# Antibody variants against a bacterial DUF2750 domain-containing protein

Target sequence: MKKQNIQNSSYLQRERNFLSTITSEDTFQVIIGNDGSSTLLLWQDEYYMESYLNSCKTPIRLNKVDTVYFLKWMKENHQEMNYAIHPAFGQESPKLSTKELSEKIIEKMESDGDFYDTLRANNLL

Starting antibody Fv: VH: QVQLQQSGPRLVRPSQTLSLTCAISGDSGNALSYPSSWIRQSPSRGLEWLGRTHYMVGWFNDYAVSVKSRITVNPDTSRNQFTLQLNSVTPEDTALYYCARDGDTRIRYSEYFGYWGQGTLVTVSS VL: QSALTQPASVSGSPGQSITISCTGTSSMVRYLRLVSWYQQHPDKAPKVLLYEVSKRPSGVSSRFSGSKSGNTASLTISGLQAEDQADYHCSSFNPSLGIVFGGGTKLTVL

Folding the sequences together gives this model.
């Protein structure tokens, strides 16, 4: 499926693509945008990040980390932060709490069956 | 150009705390906005990553499992420095210690070491 | 070093190309896209050559290239020169251990 089709899809489809991509063998990374608010912007791919930044005039501090690092970071800190998965201008962008987001990622990793030892080794279960 | 300068003692007695400092120069703005790590090298174990400090929203520290119970890495943004404290050292902690910082990228990465200090050989002996 | 395996030594003559492998466990396949390579001359700190498999920082010669296939990453040095004689280390993420280095490869230029 072309990246443009995902970019133009519903929030639910963008969320599914995000979770699938950041837990995939080929990517396993999260792009994190911090615009200084209490909401972190999350993308699974630089294409979607760049699409957002082309419309955004506010400076955004960017990090790219592996998905396990991100889970550990969320567990240790940042209970007051919210997260916007794959935000797109002109579309719904629900905000998730740390608990909601970490549970979705862990559930995706568990449902794929390959991550149990990884989650145990990082004290994420 | 970014440069890392290390300082600290070269001889530490068993059970004491090893403390090293890494100063970053040659960078405009906040040099510690990139992840900063400590790595050591010995003939028997090769290169070992020990831990890092990383400013993402606030400060987050990530440590190697082998030393997690004994290590602290502290940033000091006012001096563009970060420190290593390794508690309860034994002769097995004898090694050449390096500080390192991630390379300059628009999207900050936590998985490669772009700049290295000169190295400090620390001997742990009674 | 248990998680990333490198050959202990390789050798080549000036002008040749050589390849150094870095093999991870099956659990590391997802992370080998993060592999980085470092050159270390005697009594010197390591210097980054490549990151994210094949990306070259500013100032690194195009004679250094990288690739991966499956759970193995490779550093290739083309047009071998005497100054390339050094130790070479790979590094990547291990999901159980954190950041890890290979055992290192000594390159001898004949």
């Amino acid at each position: 499926m072309k990246k443009q089709n995902i970019q133009n899809s519903s929030y639910l489809q963008r969320e599914r693509n995000f979770l699938s991509t950041i837990t995939s063998e080929d990517t396993f990374q999260v792009i994190i945008g911090n615009d200084g608010s209490s909401t972190l912007l999350l993308w699974q791919d630089e294409y979607y990040m760049e699409s957002y930044l082309n419309s955004c005039k506010t400076p955004i501090r960017l990090n790219k980390v592996d998905t396990v690092y991100f889970l550990k970071w969320m567990k240790e800190n940042h209970q007051e932060m919210n997260y916007a998965i794959h935000p797109a201008f002109g579309q719904e962008s629900p905000k998730l709490s740390t608990k909601e987001l970490s549970e979705k990622i862990i559930e995706k990793m568990e449902s794929d069956g390959d991550f149990y030892d990884t989650l145990r080794a990082n004290n994420l279960l | 150009q970014v440069q890392l300068q290390q300082s600290g003692p070269r001889l530490v007695r068993p059970s004491q705390t090893l403390s090293l400092t890494c100063a970053i120069s040659g960078d405009s703005g906040n040099a510690l906005s990139y992840p900063s790590s400590w790595i050591r090298q010995s003939p028997s174990r090769g290169l070992e990553w020990l831990g890092r400090t990383h400013y993402m929203v606030g400060w987050f520290n990530d440590y190697a499992v082998s030393v997690k119970s004994r290590i602290t890495v502290n940033p000091d943004t006012s001096r563009n420095q970060f420190t290593l404290q390794l508690n309860s050292v034994t002769p097995e902690d004898t090694a050449l210690y390096y500080c390192a910082r991630d390379g300059d990228t628009r999207i900050r990465y936590s998985e490669y070491f772009g700049y290295w200090g000169q190295g400090t050989l620390v001997t742990v002996s009674s | 070093q248990s998680a990333l395996t490198q050959p202990a030594s390789v050798s080549g003559s000036p002008g040749q190309s050589i390849t150094i492998s870095c093999t991870g466990t099956s659990s590391m396949v997802r992370y080998l896209r993060l592999v980085s390579w470092y050159q270390q001359h005697p009594d010197k700190a390591p210097k980054v050559l490549l990151y994210e498999v094949s990306k070259r920082p500013s100032g690194v010669s195009s004679r250094f290239s990288g690739s991966k296939s499956g759970n193995t990453a490779s550093l290739t040095i083309s047009g071998l020169q005497a100054e390339d004689q050094a130790d070479y280390h790979c590094s990547s993420f291990n999901p159980s251990l954190g950041i890890v280095f290979g055992g290192g490869t000594k390159l001898t230029v004949l």

The site on this DUF2750 domain-containing protein centres on a strand running from Arg61 to Asp66. Helices contribute Glu46, Met49 and Glu50, along with Tyr69, Lys72 and Trp73, while a loop presents Glu25 and Phe28.

Antibody residues carry H: for the heavy chain or L: for the light chain, and target residues have no prefix. Numbering is sequential along each chain. All structures here are predicted, and every binding outcome is computed from them rather than measured.

## The heavy-chain loops around Tyr69, Trp73 and Glu50

In the starting design, H:His54 hydrogen-bonds to Asn63 and Tyr69 and rests against Tyr69, while H:Arg106 forms a salt bridge with Glu50. Is H:p.His54Val/H:p.Arg106Glu bad news for predicted binding?

Prediction: Yes, modelled binding suffers, and the start remains the running best. H:Val54 touches Tyr69 without either hydrogen bond, H:Glu106 has no steady partner, and H:Arg108 loses its backbone bonds to the central strand. Placing an acid near Glu50 is a plausible cause, although the two substitutions are not separated here.

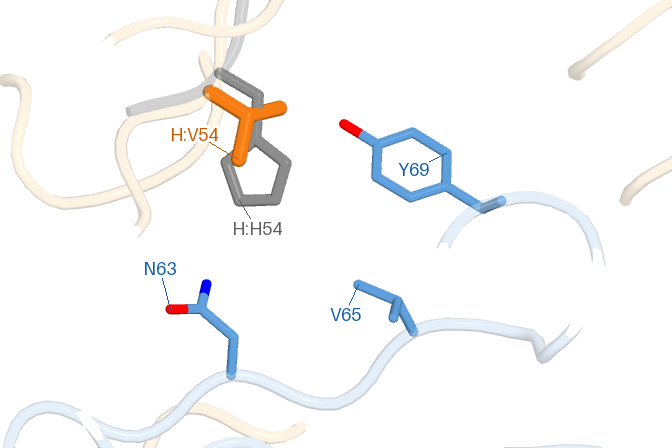
H:p.His54Val, with the old side chain in gray, the new one in orange, and target residues Asn63, Val65 and Tyr69 in blue. These views use one predicted model apiece and draw its polar contacts as dashes; the text follows the consensus of the predictions, so the two can differ.

H:Val57 in CDR-H2 sits against the hydrophobic Leu40, Trp73 and Met81. Should H:p.Val57Lys take priority when choosing binders to make?

Prediction: There is no particular reason to choose it, as computed binding is about the same. Lysine keeps Leu40 and Met81, leaves Trp73, reaches Asn34 and Ser38, and hydrogen-bonds to the Ser37 backbone. The polar gains may offset the lost packing. Valine stays.

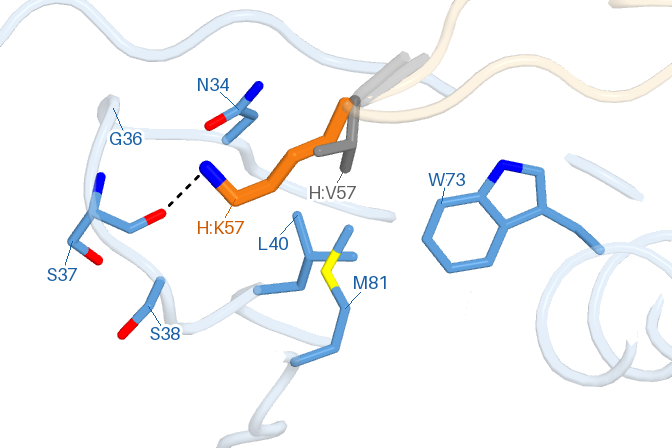
H:p.Val57Lys among Asn34, Ser37, Ser38, Leu40, Trp73 and Met81.

## The light chain beside Phe28

H:Tyr55 makes a backbone hydrogen bond to Arg61, and L:Tyr31 in CDR-L1 lies against Phe28 and Asp66. How does H:p.Tyr55Trp/L:p.Tyr31Asn affect the predicted favourability of binding?

Prediction: It is essentially unaffected, and neither substitution is kept. H:Trp55 leans on Arg61 and L:Asn31 hydrogen-bonds to Asp66, but L:Arg33 lets go of Phe28 and Gln29. Gains and losses may cancel.

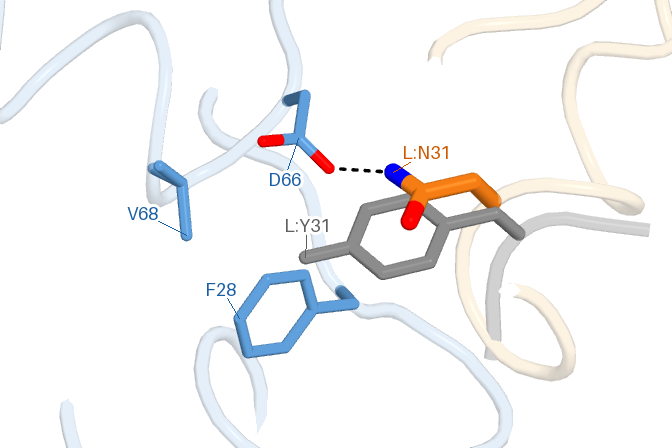
L:p.Tyr31Asn beside Phe28, Asp66 and Val68.

L:Tyr31 therefore still touches Phe28 and Asp66. Where does L:p.Tyr31Phe, which removes only its hydroxyl, stand relative to the running best?

Prediction: The two are level in modelled binding, so tyrosine stays. The ring keeps Phe28 and loses Asp66, while L:Arg30 trades packing for a salt bridge with Glu25. The hydroxyl appears dispensable.

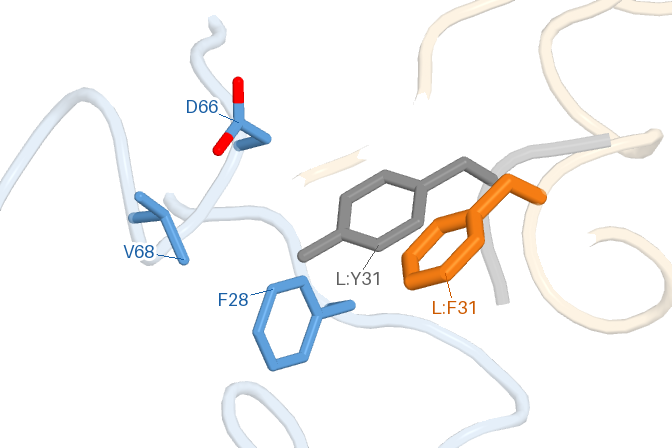
L:p.Tyr31Phe with Phe28, Asp66 and Val68.

## The central strand and its neighbouring helices

H:Arg108 in CDR-H3 pairs its backbone with those of Leu62 and Lys64, and lies against the similarly charged Arg61. Does H:p.Arg108Asn spell trouble for predicted binding?

Prediction: No, the computed effect is neutral, and arginine stays. Asparagine only grazes Lys64, and the backbone pairing disappears. Relief of the repulsion from Arg61 may compensate.

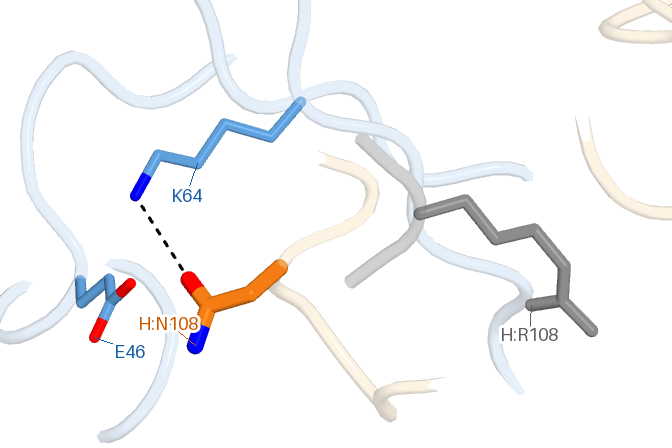
H:p.Arg108Asn near Glu46 and Lys64, with the old binder superimposed on the new pose.

H:Ser33 in CDR-H1 makes a backbone hydrogen bond to Arg61, and H:Tyr109 in CDR-H3 rests on Lys64. Does H:p.Ser33Glu/H:p.Tyr109Gly deserve priority?

Prediction: Yes, expected binding rises, and this variant becomes the running best. H:Glu33 forms a salt bridge with Arg61, while H:Gly109 hardly reaches Lys64. Charge pairing is an attractive explanation, but glycine also removes bulk and frees the loop, so neither substitution can take sole credit.

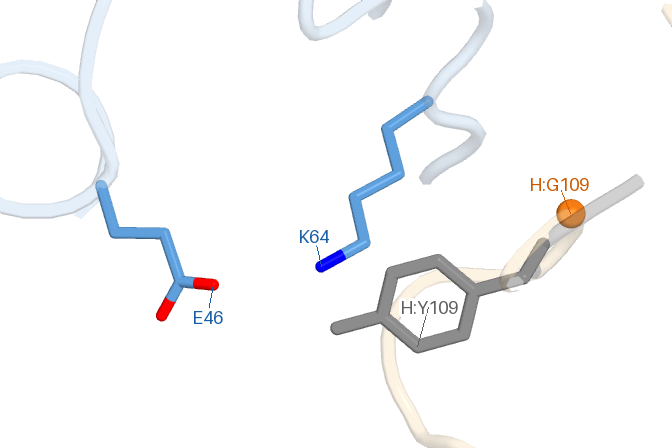
H:p.Tyr109Gly beside Glu46 and Lys64.

H:His54 still hydrogen-bonds to Asn63 and Tyr69 and lies against the latter. Where does H:p.His54Thr place relative to the running best?

Prediction: It draws level in computed binding and is not adopted. Threonine retains just a hydrogen bond to Tyr69, suggesting that a small polar side chain suffices here.

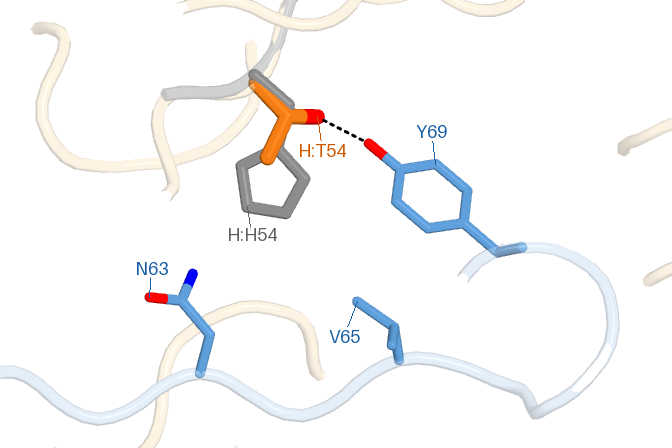
H:p.His54Thr with Asn63, Val65 and Tyr69.

H:Phe60 in CDR-H2 lies across Tyr69, Lys72, Trp73 and Glu76. Is H:p.Phe60Tyr ahead of the running best, behind it or level?

Prediction: It is level in modelled binding, and the running best is unchanged. Tyrosine keeps these contacts except Lys72. Its hydroxyl finds no hydrogen bond on the target, which may be why it adds nothing.

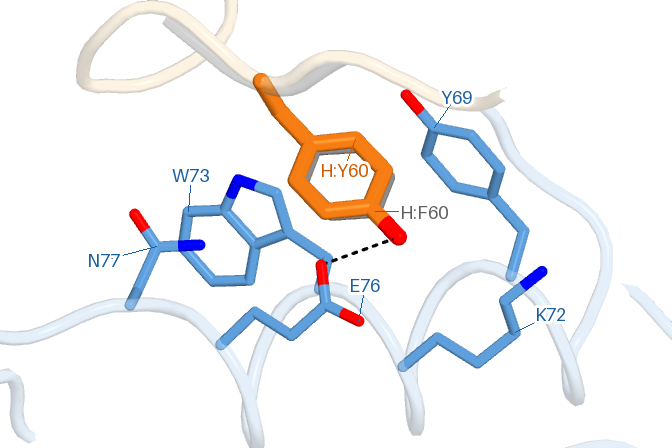
H:p.Phe60Tyr against Tyr69, Lys72, Trp73 and Glu76.

H:Arg108 remains beside Arg61, its backbone paired with Leu62 and Lys64. Is the charge reversal H:p.Arg108Glu bad news?

Prediction: Yes, predicted binding suffers, and the variant is set aside. Glutamate forms no salt bridge with Arg61 and merely brushes Glu46 and Lys64. Both the backbone pairing and the bridge from H:Arg106 to Glu50 vanish. Asparagine lost that pairing without penalty, so the likelier cost is the broken bridge, perhaps because acidic Glu46 repels the loop.

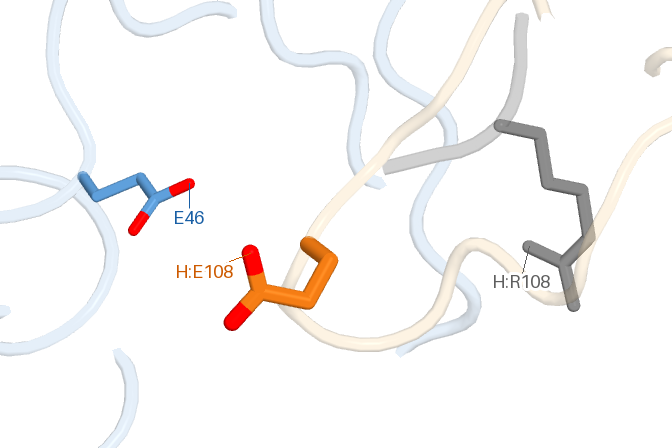
H:p.Arg108Glu near Glu46, with the old binder superimposed on the new pose.

H:Glu111 in CDR-H3 sits close to another acid, Asp66. Should H:p.Glu111Tyr move up the queue of binders to make?

Prediction: Yes, computed binding rises, giving a new running best. Tyrosine only skims Val65 and Asp66, so the benefit probably comes from removing repulsion. Consistent with that, L:Arg33 now forms a salt bridge with Asp66. Other contacts shift too: H:Asp62 gains a hydrogen bond to Tyr69, and H:Phe60 leaves Lys72.

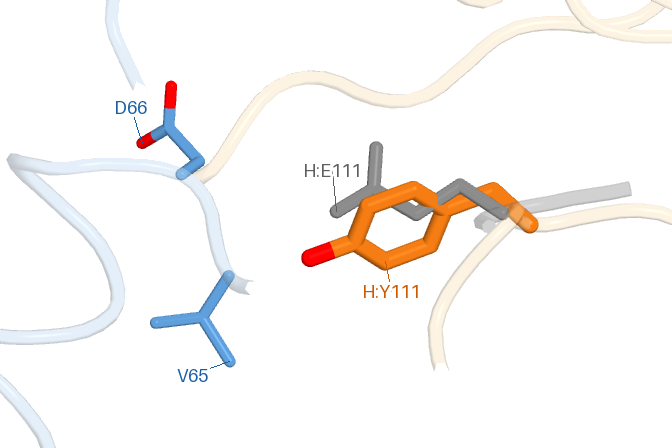
H:p.Glu111Tyr beside Val65 and Asp66.

H:Arg106 holds its salt bridge with Glu50. What does H:p.Arg106Tyr do to the predicted favourability of binding?

Prediction: It goes down, so arginine stays. Tyrosine settles against Leu62 but cannot supply the charge, and the bridge from L:Arg33 to Asp66 also goes. This single substitution supports the inference that Glu50 needs a positive partner.

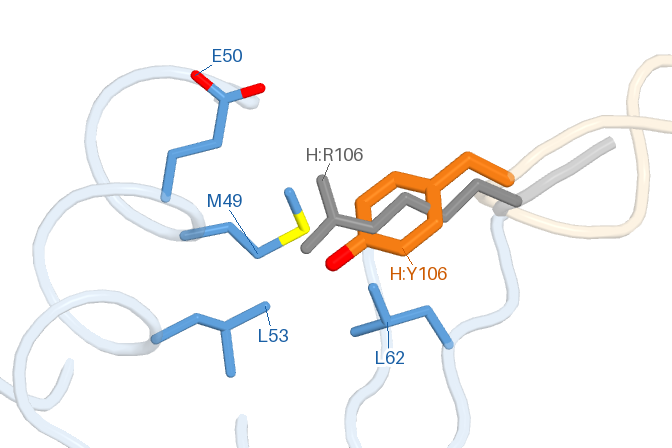
H:p.Arg106Tyr among Met49, Glu50, Leu53 and Leu62.

In the running best, H:Phe60 contacts Tyr69 and Trp73. Where does H:p.Phe60Ile stand by comparison?

Prediction: It is ahead in modelled binding and is carried forward. Isoleucine touches only Trp73, and Asp66 exchanges its bridge with L:Arg33 for a hydrogen bond with L:Tyr31. A smaller, branched side chain may fit more comfortably, but the contacts do not clearly explain the gain.

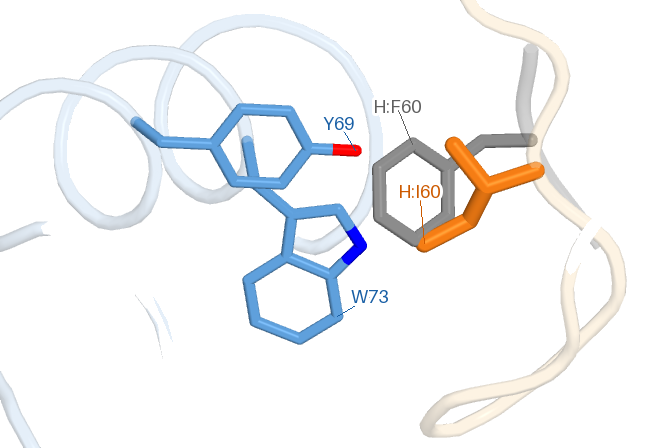
H:p.Phe60Ile with Tyr69 and Trp73.

H:Arg108 now engages the target only through backbone bonds to Leu62 and Lys64. Does H:p.Arg108Leu hurt predicted binding?

Prediction: No, it makes little difference, and arginine is retained. Leucine preserves both bonds, which do not involve the side chain and probably account for the tolerance.

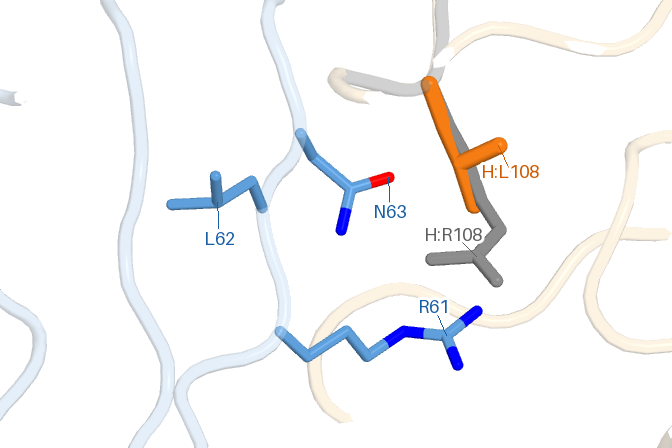
H:p.Arg108Leu alongside Arg61, Leu62 and Asn63.

L:Pro95 in CDR-L3 rests on Val68 and makes a backbone hydrogen bond to Lys72. Is L:p.Pro95Ile worth prioritizing?

Prediction: Not particularly, since expected binding is about the same, and proline stays. Isoleucine spreads across Val68, Tyr69 and Lys72, but the hydrogen bonds from L:Tyr31 to Asp66 and L:Ser96 to Asn122 are lost. These losses may cancel the added packing.

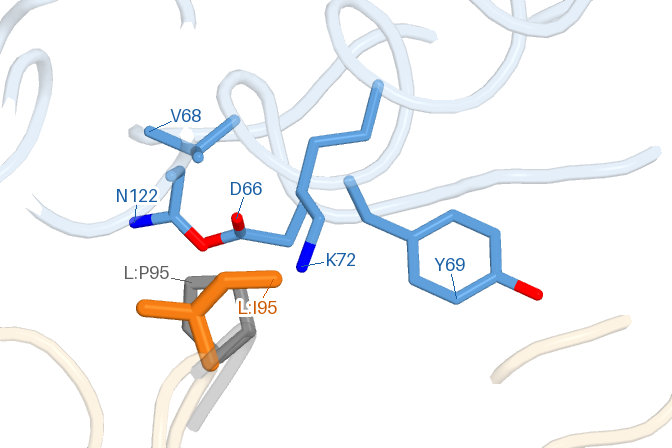
L:p.Pro95Ile among Asp66, Val68, Tyr69, Lys72 and Asn122.

## The whole interface

The best design carries H:p.Ser33Glu/H:p.Phe60Ile/H:p.Tyr109Gly/H:p.Glu111Tyr. It is predicted to bind far better than the start, and its interface is modelled with confidence.

Final sequence: VH: QVQLQQSGPRLVRPSQTLSLTCAISGDSGNALEYPSSWIRQSPSRGLEWLGRTHYMVGWINDYAVSVKSRITVNPDTSRNQFTLQLNSVTPEDTALYYCARDGDTRIRGSYYFGYWGQGTLVTVSS VL: QSALTQPASVSGSPGQSITISCTGTSSMVRYLRLVSWYQQHPDKAPKVLLYEVSKRPSGVSSRFSGSKSGNTASLTISGLQAEDQADYHCSSFNPSLGIVFGGGTKLTVL

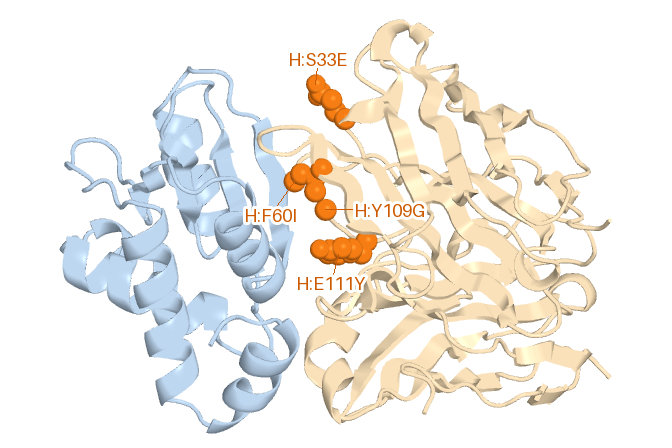
The final complex, with the target in pale blue, the binder in pale orange and the side chains that differ from the start as orange spheres.

The predictions favour a binder that matches this target's charges. That means arginine at H:106 for Glu50, a pairing absent from every variant that falls behind, and a neutral residue at H:111 beside Asp66. They also favour glutamate at H:33 facing Arg61, tested only together with glycine at H:109.

Hydrophobic contact comes from H:Met56, H:Val57 and H:Ile60 around Trp73, with isoleucine preferred to phenylalanine at H:60. H:Ile107, which is never varied, lies between Met49 and the central strand. Position H:54 accepts histidine or threonine as a partner for Tyr69, H:108 accepts arginine, asparagine or leucine, and the light-chain variants make little predicted difference. The choices to avoid are an acid at H:108 or H:111 and loss of the positive charge at H:106.